# Mutating an antibody Fv against 8-oxo-dGTP diphosphatase

The target was 8-oxo-dGTP diphosphatase from the Parcubacteria group. The antibody's site on it spanned strands and neighbouring loops, offering both nonpolar side chains and exposed backbone.

Target sequence: MTNKLSYIGTKAIICDGDKILITQEPLTFIGGGKWELPGGKLSEGEEQTPLEESLRREIEEELGKNIRVKIENVVDIVRRPWNKPGAQANLVFLATFRCTYISGDITLSDENHAFAWVTKDELKNYEFISGYLPVLENFFEKTK

Starting Fv: VH: QVQLVQSGAEVKKPGESVKVSCKASGYDFTDYAIHWVRQAPGQGLEWMGWIIPYNGETQYNEKFKGRVTITADKSTSTAYMELSSLRSEDTAVYYCARSKTYMDYWGQGTTVTVSS VL: DIQMTQSPSSLSASVGDRVTITCKASQNIHQPLAWYQQKPGKAPKLLISSASTLQSGVPSRFSGSGSGTDFTLTISSLQPEDFATYFCQQTFPTRNTFGQGTKVEIK

Here is the predicted structure of the unmutated complex.
């Protein structure tokens, strides 16, 4: 019997009223310019790091140091294929946190093509990486 | 360090095809898209399409669909653009450029002249 | 398709002048707008990414602003090496459109 190997990481559903923040992957990533959530895989050395700290690092790296969010609780998992050539695993699990936007401007890193604040009804206007849309639809359903 | 080196100038007749190469070095070829952009004499920049080398996915400007094919060879870190059924208005300098988000490094350009 | 309308098409200016070039998108493109400089016989050079992020090695007299549909490139004090053609380019969501270009000439 052989255990399944997976990457792990964190993602944030950052809420501001009835809107959430979504981000667009660069063309060269597995998503090819499709939409997802801020966050990413754990970095080397984060094996014992609390997941909230890893998520805060990702938020600062991707959205800049001026945005302030409250990281709350894990609400779901994004589970999706990982098909990058040379990868050791073909699956990734992303613990997905509810977060609240507090203040500050977003300064995107080169790891993101664009961002948007969207309502539940606007999700249909965006093409998401596999696994994200069901999680977001469930989130809106449970939080009204 | 990052370099995109394109194949040399081409002179073609109407109705022929041209294939321009773009050899990348100094970075991981599969981490960036390759775009093709052309510029007719005295004119602006015109985006032709892109390829994502790691999976071969492409997107083309509708103006060129049916005539343009963009490919990549990961083993040689080389992208190609082939334009078929050439016309005199296809006379231009053809550039490749890499992009993760924006076109930060460009090839030197390849002049393609289409004349009878 | 998203159209990018760049203004003006050309301008004449003196060294030391403040120069402003605008691009208008036909629909909301959020942030992915770049500005390029091109000198005759050369490939374009990326100046500004994400509407306002200055690229490494680009002089601080260059700045960009805007989001959504209206974008501006500013050269605060024009230098002799800045005489060139400038292009904006949108890349939202994945398709690309260049503005028609603005030629900046010495007066």
């Amino acid at each position: 019997m052989t255990n399944k190997l997976s990457y792990i990481g964190t993602k944030a559903i950052i809420c501001d009223g009835d809107k959430i923040l979504i981000t667009q992957e660069p063309l060269t990533f597995i998503g090819g310019g499709k939409w997802e959530l801020p966050g990413g895989k754990l970095s080397e050395g984060e094996e014992q790091t609390p997941l909230e700290e890893s998520l805060r690092r990702e938020i600062e790296e991707e959205l800049g140091k001026n945005i302030r969010v409250k990281i709350e609780n894990v609400v779901d998992i994004v589970r999706r294929p990982w098909n990058k050539p040379g990868a050791q695993a073909n699956l990734v699990f992303l613990a997905t946190f509810r977060c609240t936007y507090i203040s500050g401007d977003i300064t995107l890193s080169d790891e993101n093509h664009a961002f948007a604040w969207v309502t539940k009804d606007e999700l249909k206007n965006y093409e998401f990486i596999s696994g994200y849309l069901p999680v977001l639809e469930n989130f809106f359903e449970k939080t009204k | 360090q990052v370099q995109l080196v394109q194949s040399g100038a081409e002179v073609k007749k109407p109705g022929e095809s041209v294939k321009v190469s773009c050899k990348a070095s100094g970075y991981d070829f599969t981490d960036y898209a390759i775009h093709w952009v052309r510029q007719a004499p005295g004119q602006g920049l015109e985006w032709m399409g892109w390829i994502i080398p790691y999976n071969g996915e492409t997107q083309y400007n509708e103006k060129f669909k049916g005539r343009v094919t963009i490919t990549a060879d990961k083993s040689t870190s080389t992208a190609y653009m082939e334009l078929s059924s050439l016309r005199s208005e296809d006379t231009a300098v053809y550039y490749c450029a890499r992009s993760k988000t924006y076109m930060d490094y460009w090839g030197q350009g390849t002049t393609v002249t289409v004349s009878s | 398709d998203i159209q990018m309308t760049q203004s003006p098409s050309s301008l004449s200016a003196s060294v030391g002048d403040r120069v402003t070039i605008t691009c208008k998108a036909s629909q909301n493109i959020h942030q992915p707008l770049a500005w390029y400089q091109q000198k005759p016989g050369k490939a374009p050079k990326l100046l500004i990414s994400s509407a306002s992020t200055l690229q490494s090695g680009v002089p601080s007299r260059f700045s960009g602003s805007g989001s959504g549909t209206d974008f501006t490139l500013t050269i605060s004090s024009l230098q002799p090496e800045d005489f060139a053609t400038y292009f904006c380019q949108q890349t939202f969501p994945t398709r690309n459109t260049f503005g028609q270009g603005t030629k900046v000439e010495i007066k």

Nothing was measured in the laboratory: all structures and effects on binding were model predictions. Residues are numbered sequentially along each chain, and antibody residues are marked VH or VL.

At the start, VH lay against the target loop around L27, T28 and F29, while VL met target Q24, W35 and the strand from H113 to F115. Each mutant was built on the running best and compared with it.

## 1. VL Q31E

VL Q31 rested against target F115 and hydrogen-bonded to its backbone. With glutamate there, the mutant came out behind the starting design in the prediction. It could not be placed reliably on the target. Glutamate has glutamine's shape but adds a charge and cannot donate a side-chain hydrogen bond, either of which may have mattered.

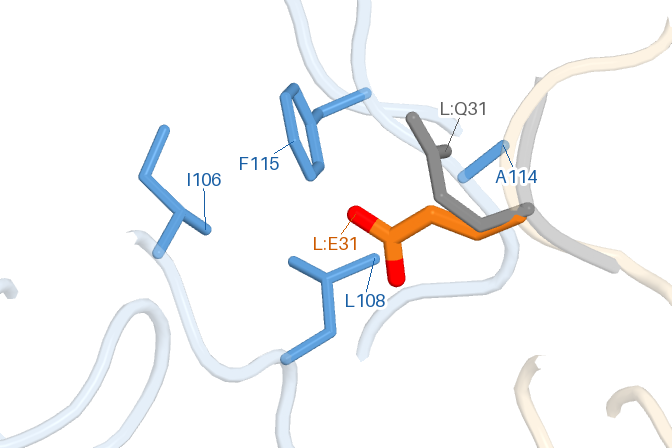
VL Q31E is overlaid on the earlier pose, with the old side chain gray, the new one orange, and target I106, L108, A114 and F115 blue. In every panel, a dashed line is a polar contact in that particular model; some don't hold up in repeat predictions, and the text doesn't count them.

## 2. VH S99T

VH S99 only grazed target T28. Threonine came out about level in the prediction, so the starting design remained the running best. The light touch on T28 persisted, although VH D31 lost its backbone hydrogen bond to that residue. The extra methyl group apparently offered no net benefit.

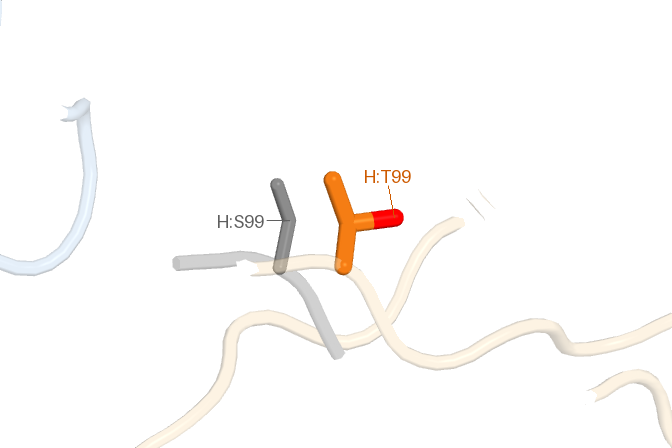
VH S99T is shown with no target residue near enough to draw.

## 3. VL H30L

VL H30 brushed target F115, A116 and Y126. Leucine put the mutant ahead in the prediction, making it the running best. The new side chain lightly touched target W35, A114, F115 and A116. This patch is largely nonpolar, so it probably suited leucine better than the more polar histidine.

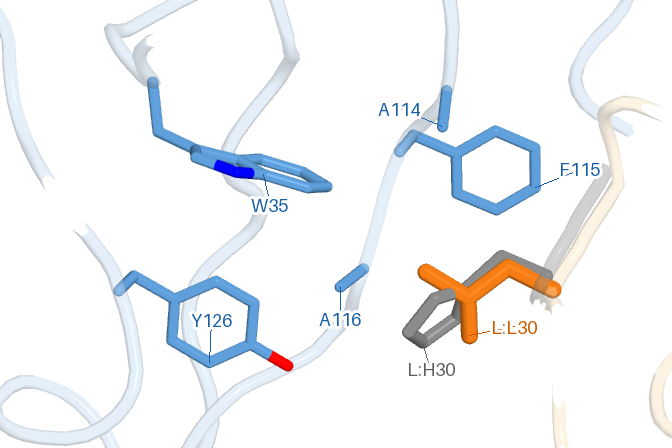
VL H30L appears beside target W35, A114, F115, A116 and Y126.

## 4. VH T101S/VL T94F

VH T101 sat against target P26 and H113, and VL T94 against target L27. The double mutant came out ahead in the prediction, and both mutations joined the running best.

VH S101 hydrogen-bonded to target H113, while VL F94 spread across target Q24, L27, G33 and H113. Nearby, VH K100 gained contact with target F29, VL F92 met target A114, and the backbone hydrogen bond of VL P93 moved from target Q24 to H113. Serine's bond and the broad ring could both have helped, but this mutant did not separate them.

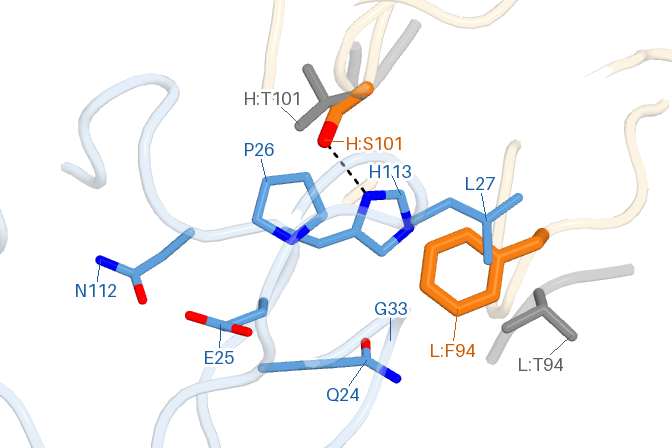
VH T101S/VL T94F is shown with target residues including Q24, P26, L27, G33 and H113.

## 5. VH I52V/VL L30T

VH I52 leaned on target L27, and VL L30 skimmed target W35, A114 and F115. Shrinking both left the mutant far behind in the prediction. VH V52 still reached L27, but VL T30 kept only a faint contact with A114, and VH K100 lost target P26. Reduced nonpolar coverage at VL 30 was a plausible cause, though the valine may have contributed.

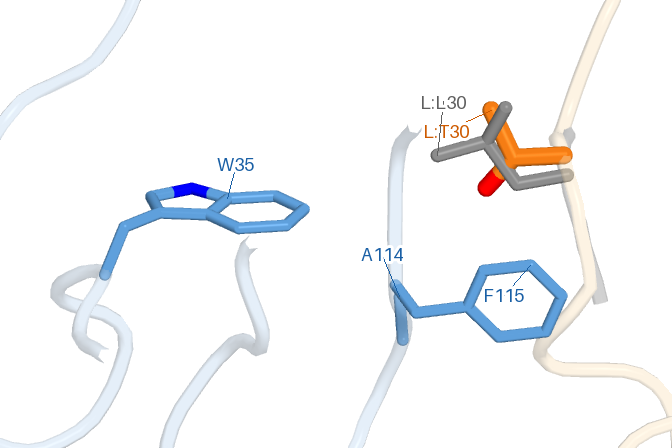
VL L30T is shown near target W35, A114 and F115.

## 6. VH S101F

VH S101 lay against target H113 and hydrogen-bonded to it. In the prediction, phenylalanine came out far behind. Its ring contacted target P26 and the stretch from D110 to H113, but the hydrogen bond disappeared, VH K100 lost target P26, and VL F92 lost target A114. The wider contact seemingly could not repay a missing bond and disturbed neighbours.

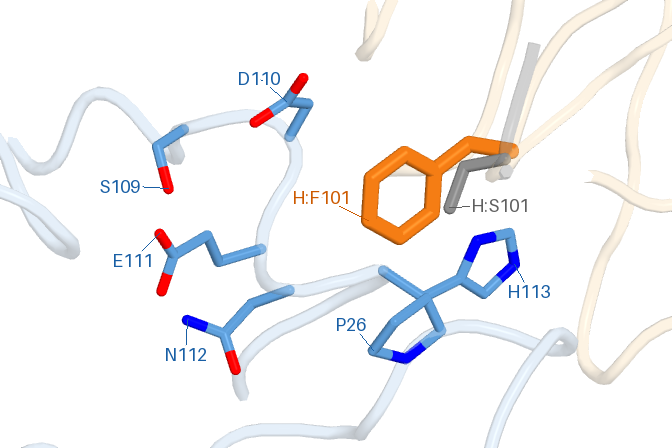
VH S101F appears with target P26 and S109 through H113.

## 7. VH A33N/VL F94N

VH A33 made slight contact with target T28, while VL F94 covered target Q24, L27, G33 and H113. Asparagine at both positions fell far behind in the prediction, and the model gave no dependable arrangement of the complex. Trading the ring for a small polar group probably cost packing, but the effects of the mutations could not be disentangled.

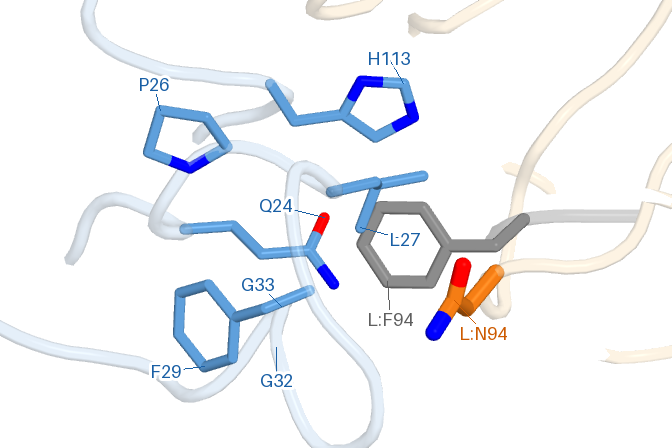
VL F94N is shown among target residues including Q24, L27, G33 and H113.

## 8. VH Y102G/VL F94D

VH Y102 just reached target H113, which VL F94 also touched along with target Q24, L27 and G33. This pair came out far behind in the prediction. Its placement was too uncertain to read contacts from. Lost aromatic bulk, a charge beside target L27 and a loop loosened by glycine were all possible causes.

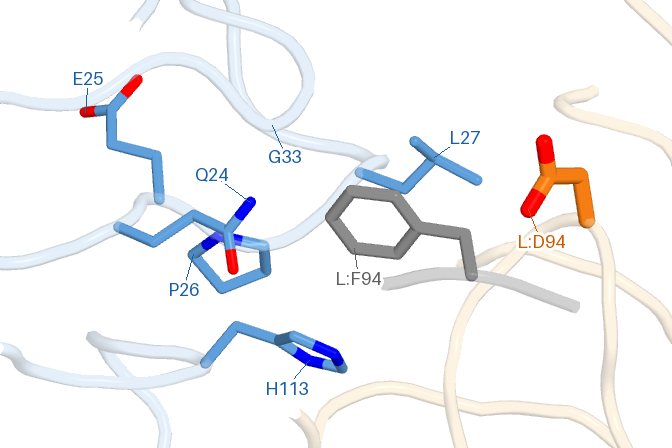
VL F94D is overlaid on the earlier pose beside target Q24 through L27, G33 and H113.

## 9. VH A33F

VH A33, at the edge of contact with target T28, was now mutated alone. The prediction put phenylalanine far behind, with no trustworthy position for the Fv. The ring may have lacked room, which would also fit the result for the mutant containing VH A33N.

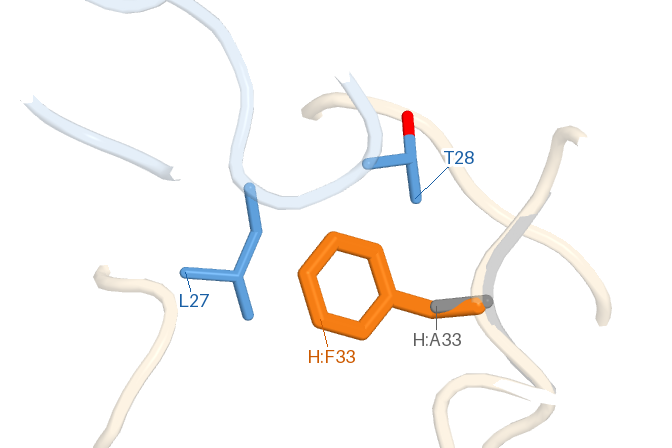
VH A33F is overlaid on the earlier pose near target L27 and T28.

## 10. VH S101P

Proline replaced VH S101, a hydrogen-bond partner of target H113. The mutant finished far behind in the prediction. Proline still touched H113 but formed no hydrogen bond, and VH K100 lost target P26. As with phenylalanine, removing the hydroxyl probably hurt, and proline may also have constrained the loop.

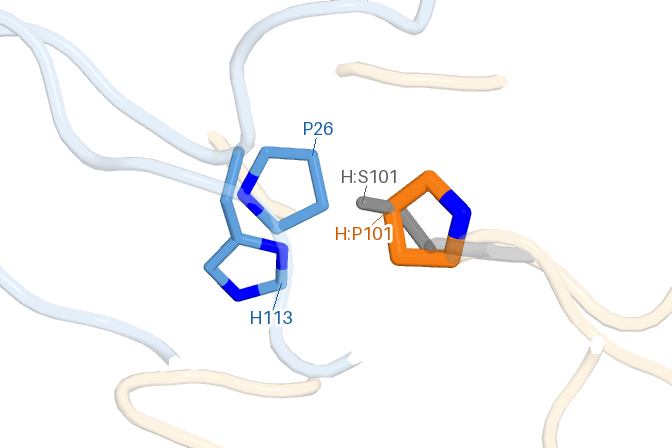
VH S101P appears beside target P26 and H113.

## 11. VL Q31I

VL Q31 still held target F115 through packing and a hydrogen bond to its backbone. Isoleucine came out far behind in the prediction, and the model could not settle on a complex. Since both a charged and a nonpolar replacement trailed, the neutral amide was likely what this position needed.

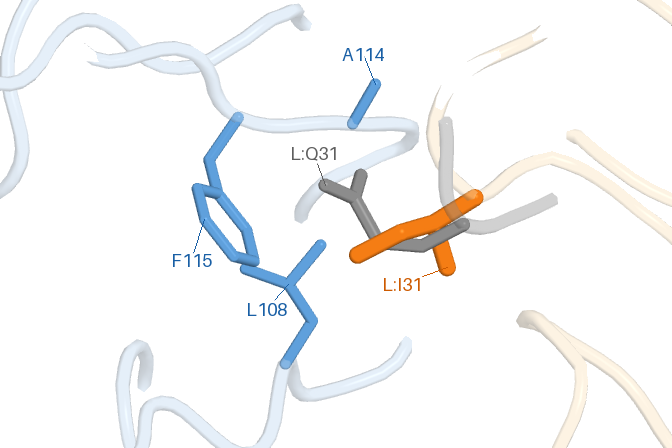
VL Q31I is shown with target L108, A114 and F115.

## 12. VH S99E

VH S99 had only a glancing contact with target T28. Glutamate sent the mutant far behind in the prediction. It brushed target L27, T28 and H113, while packing was lost between VH Y54 and target P85, VH K100 and target P26, and VH S101 and target H113. A position that tolerated threonine apparently could not take a longer, charged side chain without unsettling the interface.

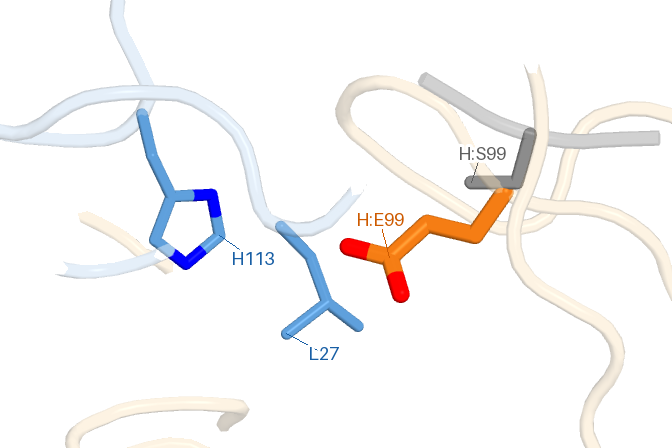
VH S99E appears near target L27 and H113.

## 13. VL F92K

VL F92 rested on target A114. With lysine in its place, the mutant landed far behind in the prediction. Lysine merely grazed target H113, VL P93 lost its backbone hydrogen bond to that residue, and VH K100 left target F29. Target L27 gained packing from VH A33 and a backbone-to-backbone hydrogen bond with VH K100. The interface seemed to have shifted without making up for the lost ring.

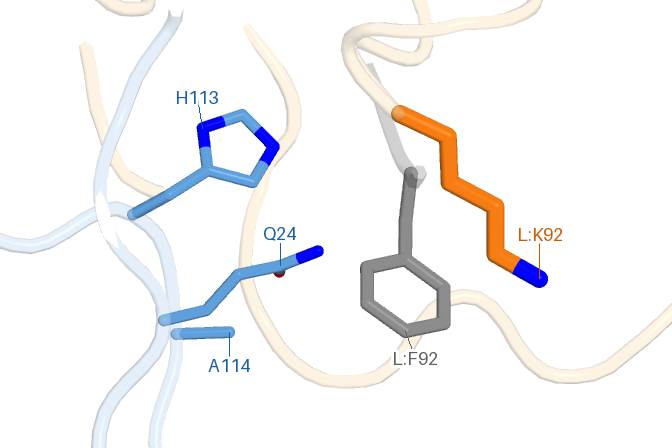
VL F92K is shown with target Q24, H113 and A114.

## 14. VL F94I

VL F94, spanning target Q24, L27, G33 and H113, was changed on its own. Isoleucine came out behind in the prediction. It made no consistent target contact, and the backbone hydrogen bond from VL T91 to target H113 vanished. VH K100 also lost target F29, and VL F92 lost target A114. Nonpolar character alone appeared insufficient, pointing to the ring's reach and flat shape.

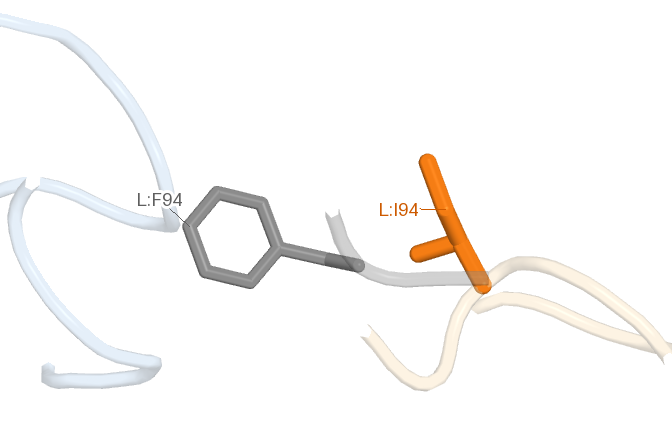
VL F94I is shown with the old binder laid onto the new pose and no target residue near enough to draw.

## 15. VL P32V

VL P32 sat against target H113 and A114. Valine came out ahead in the prediction and entered the running best. It touched the same residues, so the contacts did not explain the gain. A closer fit or a less constrained backbone was possible.

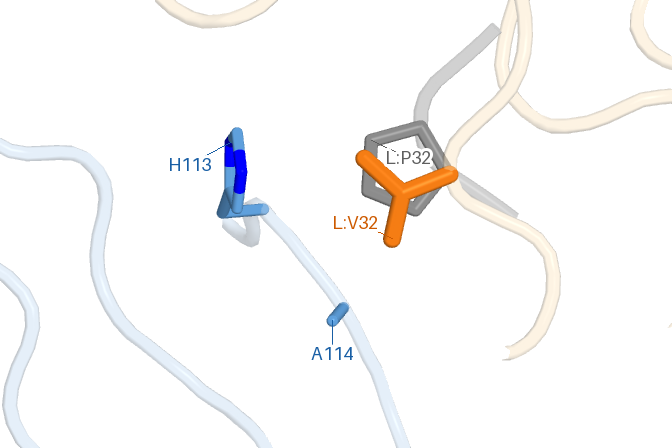
VL P32V appears beside target H113 and A114.

## The resulting design

The overall best carried VH T101S and VL H30L/P32V/T94F. It came out far ahead of the starting design in the prediction, with a confidently modelled interface.

Final Fv: VH: QVQLVQSGAEVKKPGESVKVSCKASGYDFTDYAIHWVRQAPGQGLEWMGWIIPYNGETQYNEKFKGRVTITADKSTSTAYMELSSLRSEDTAVYYCARSKSYMDYWGQGTTVTVSS VL: DIQMTQSPSSLSASVGDRVTITCKASQNILQVLAWYQQKPGKAPKLLISSASTLQSGVPSRFSGSGSGTDFTLTISSLQPEDFATYFCQQTFPFRNTFGQGTKVEIK

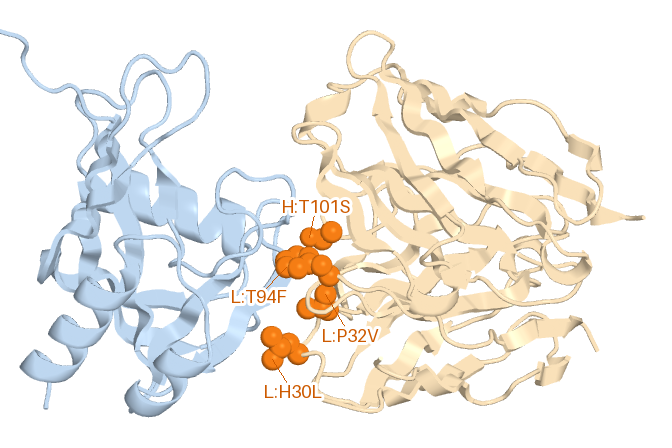
The whole final complex shows the target in pale blue, the Fv in pale orange, and side chains that differ from the start as orange spheres.

## What this target wants from a binder

The predictions favored surrounding target H113, with a side-chain hydrogen bond from VH S101, backbone hydrogen bonds from VL T91 and P93, and packing from VL V32 and F94. Along the same strand they favored glutamine at VL 31, bonded to the backbone of target F115. Leucine at VL 30 and phenylalanine at VL 92 suited the nonpolar patch around target W35.

On the loop side, VH W50 and I52 met target L27, VH D31 made a backbone hydrogen bond to target T28, and VH K100 lay against target P26, F29 and D110. An aromatic ring at VL 94 was favored for bridging target L27 and H113.

The predictions argued against bulk at VH 33, a long charged side chain at VH 99, and losing the hydroxyl at VH 101, the amide at VL 31 or the rings at VL 92 and 94. Overall, they favored adding well-shaped nonpolar side chains in VL while preserving the hydrogen bonds to the target strand.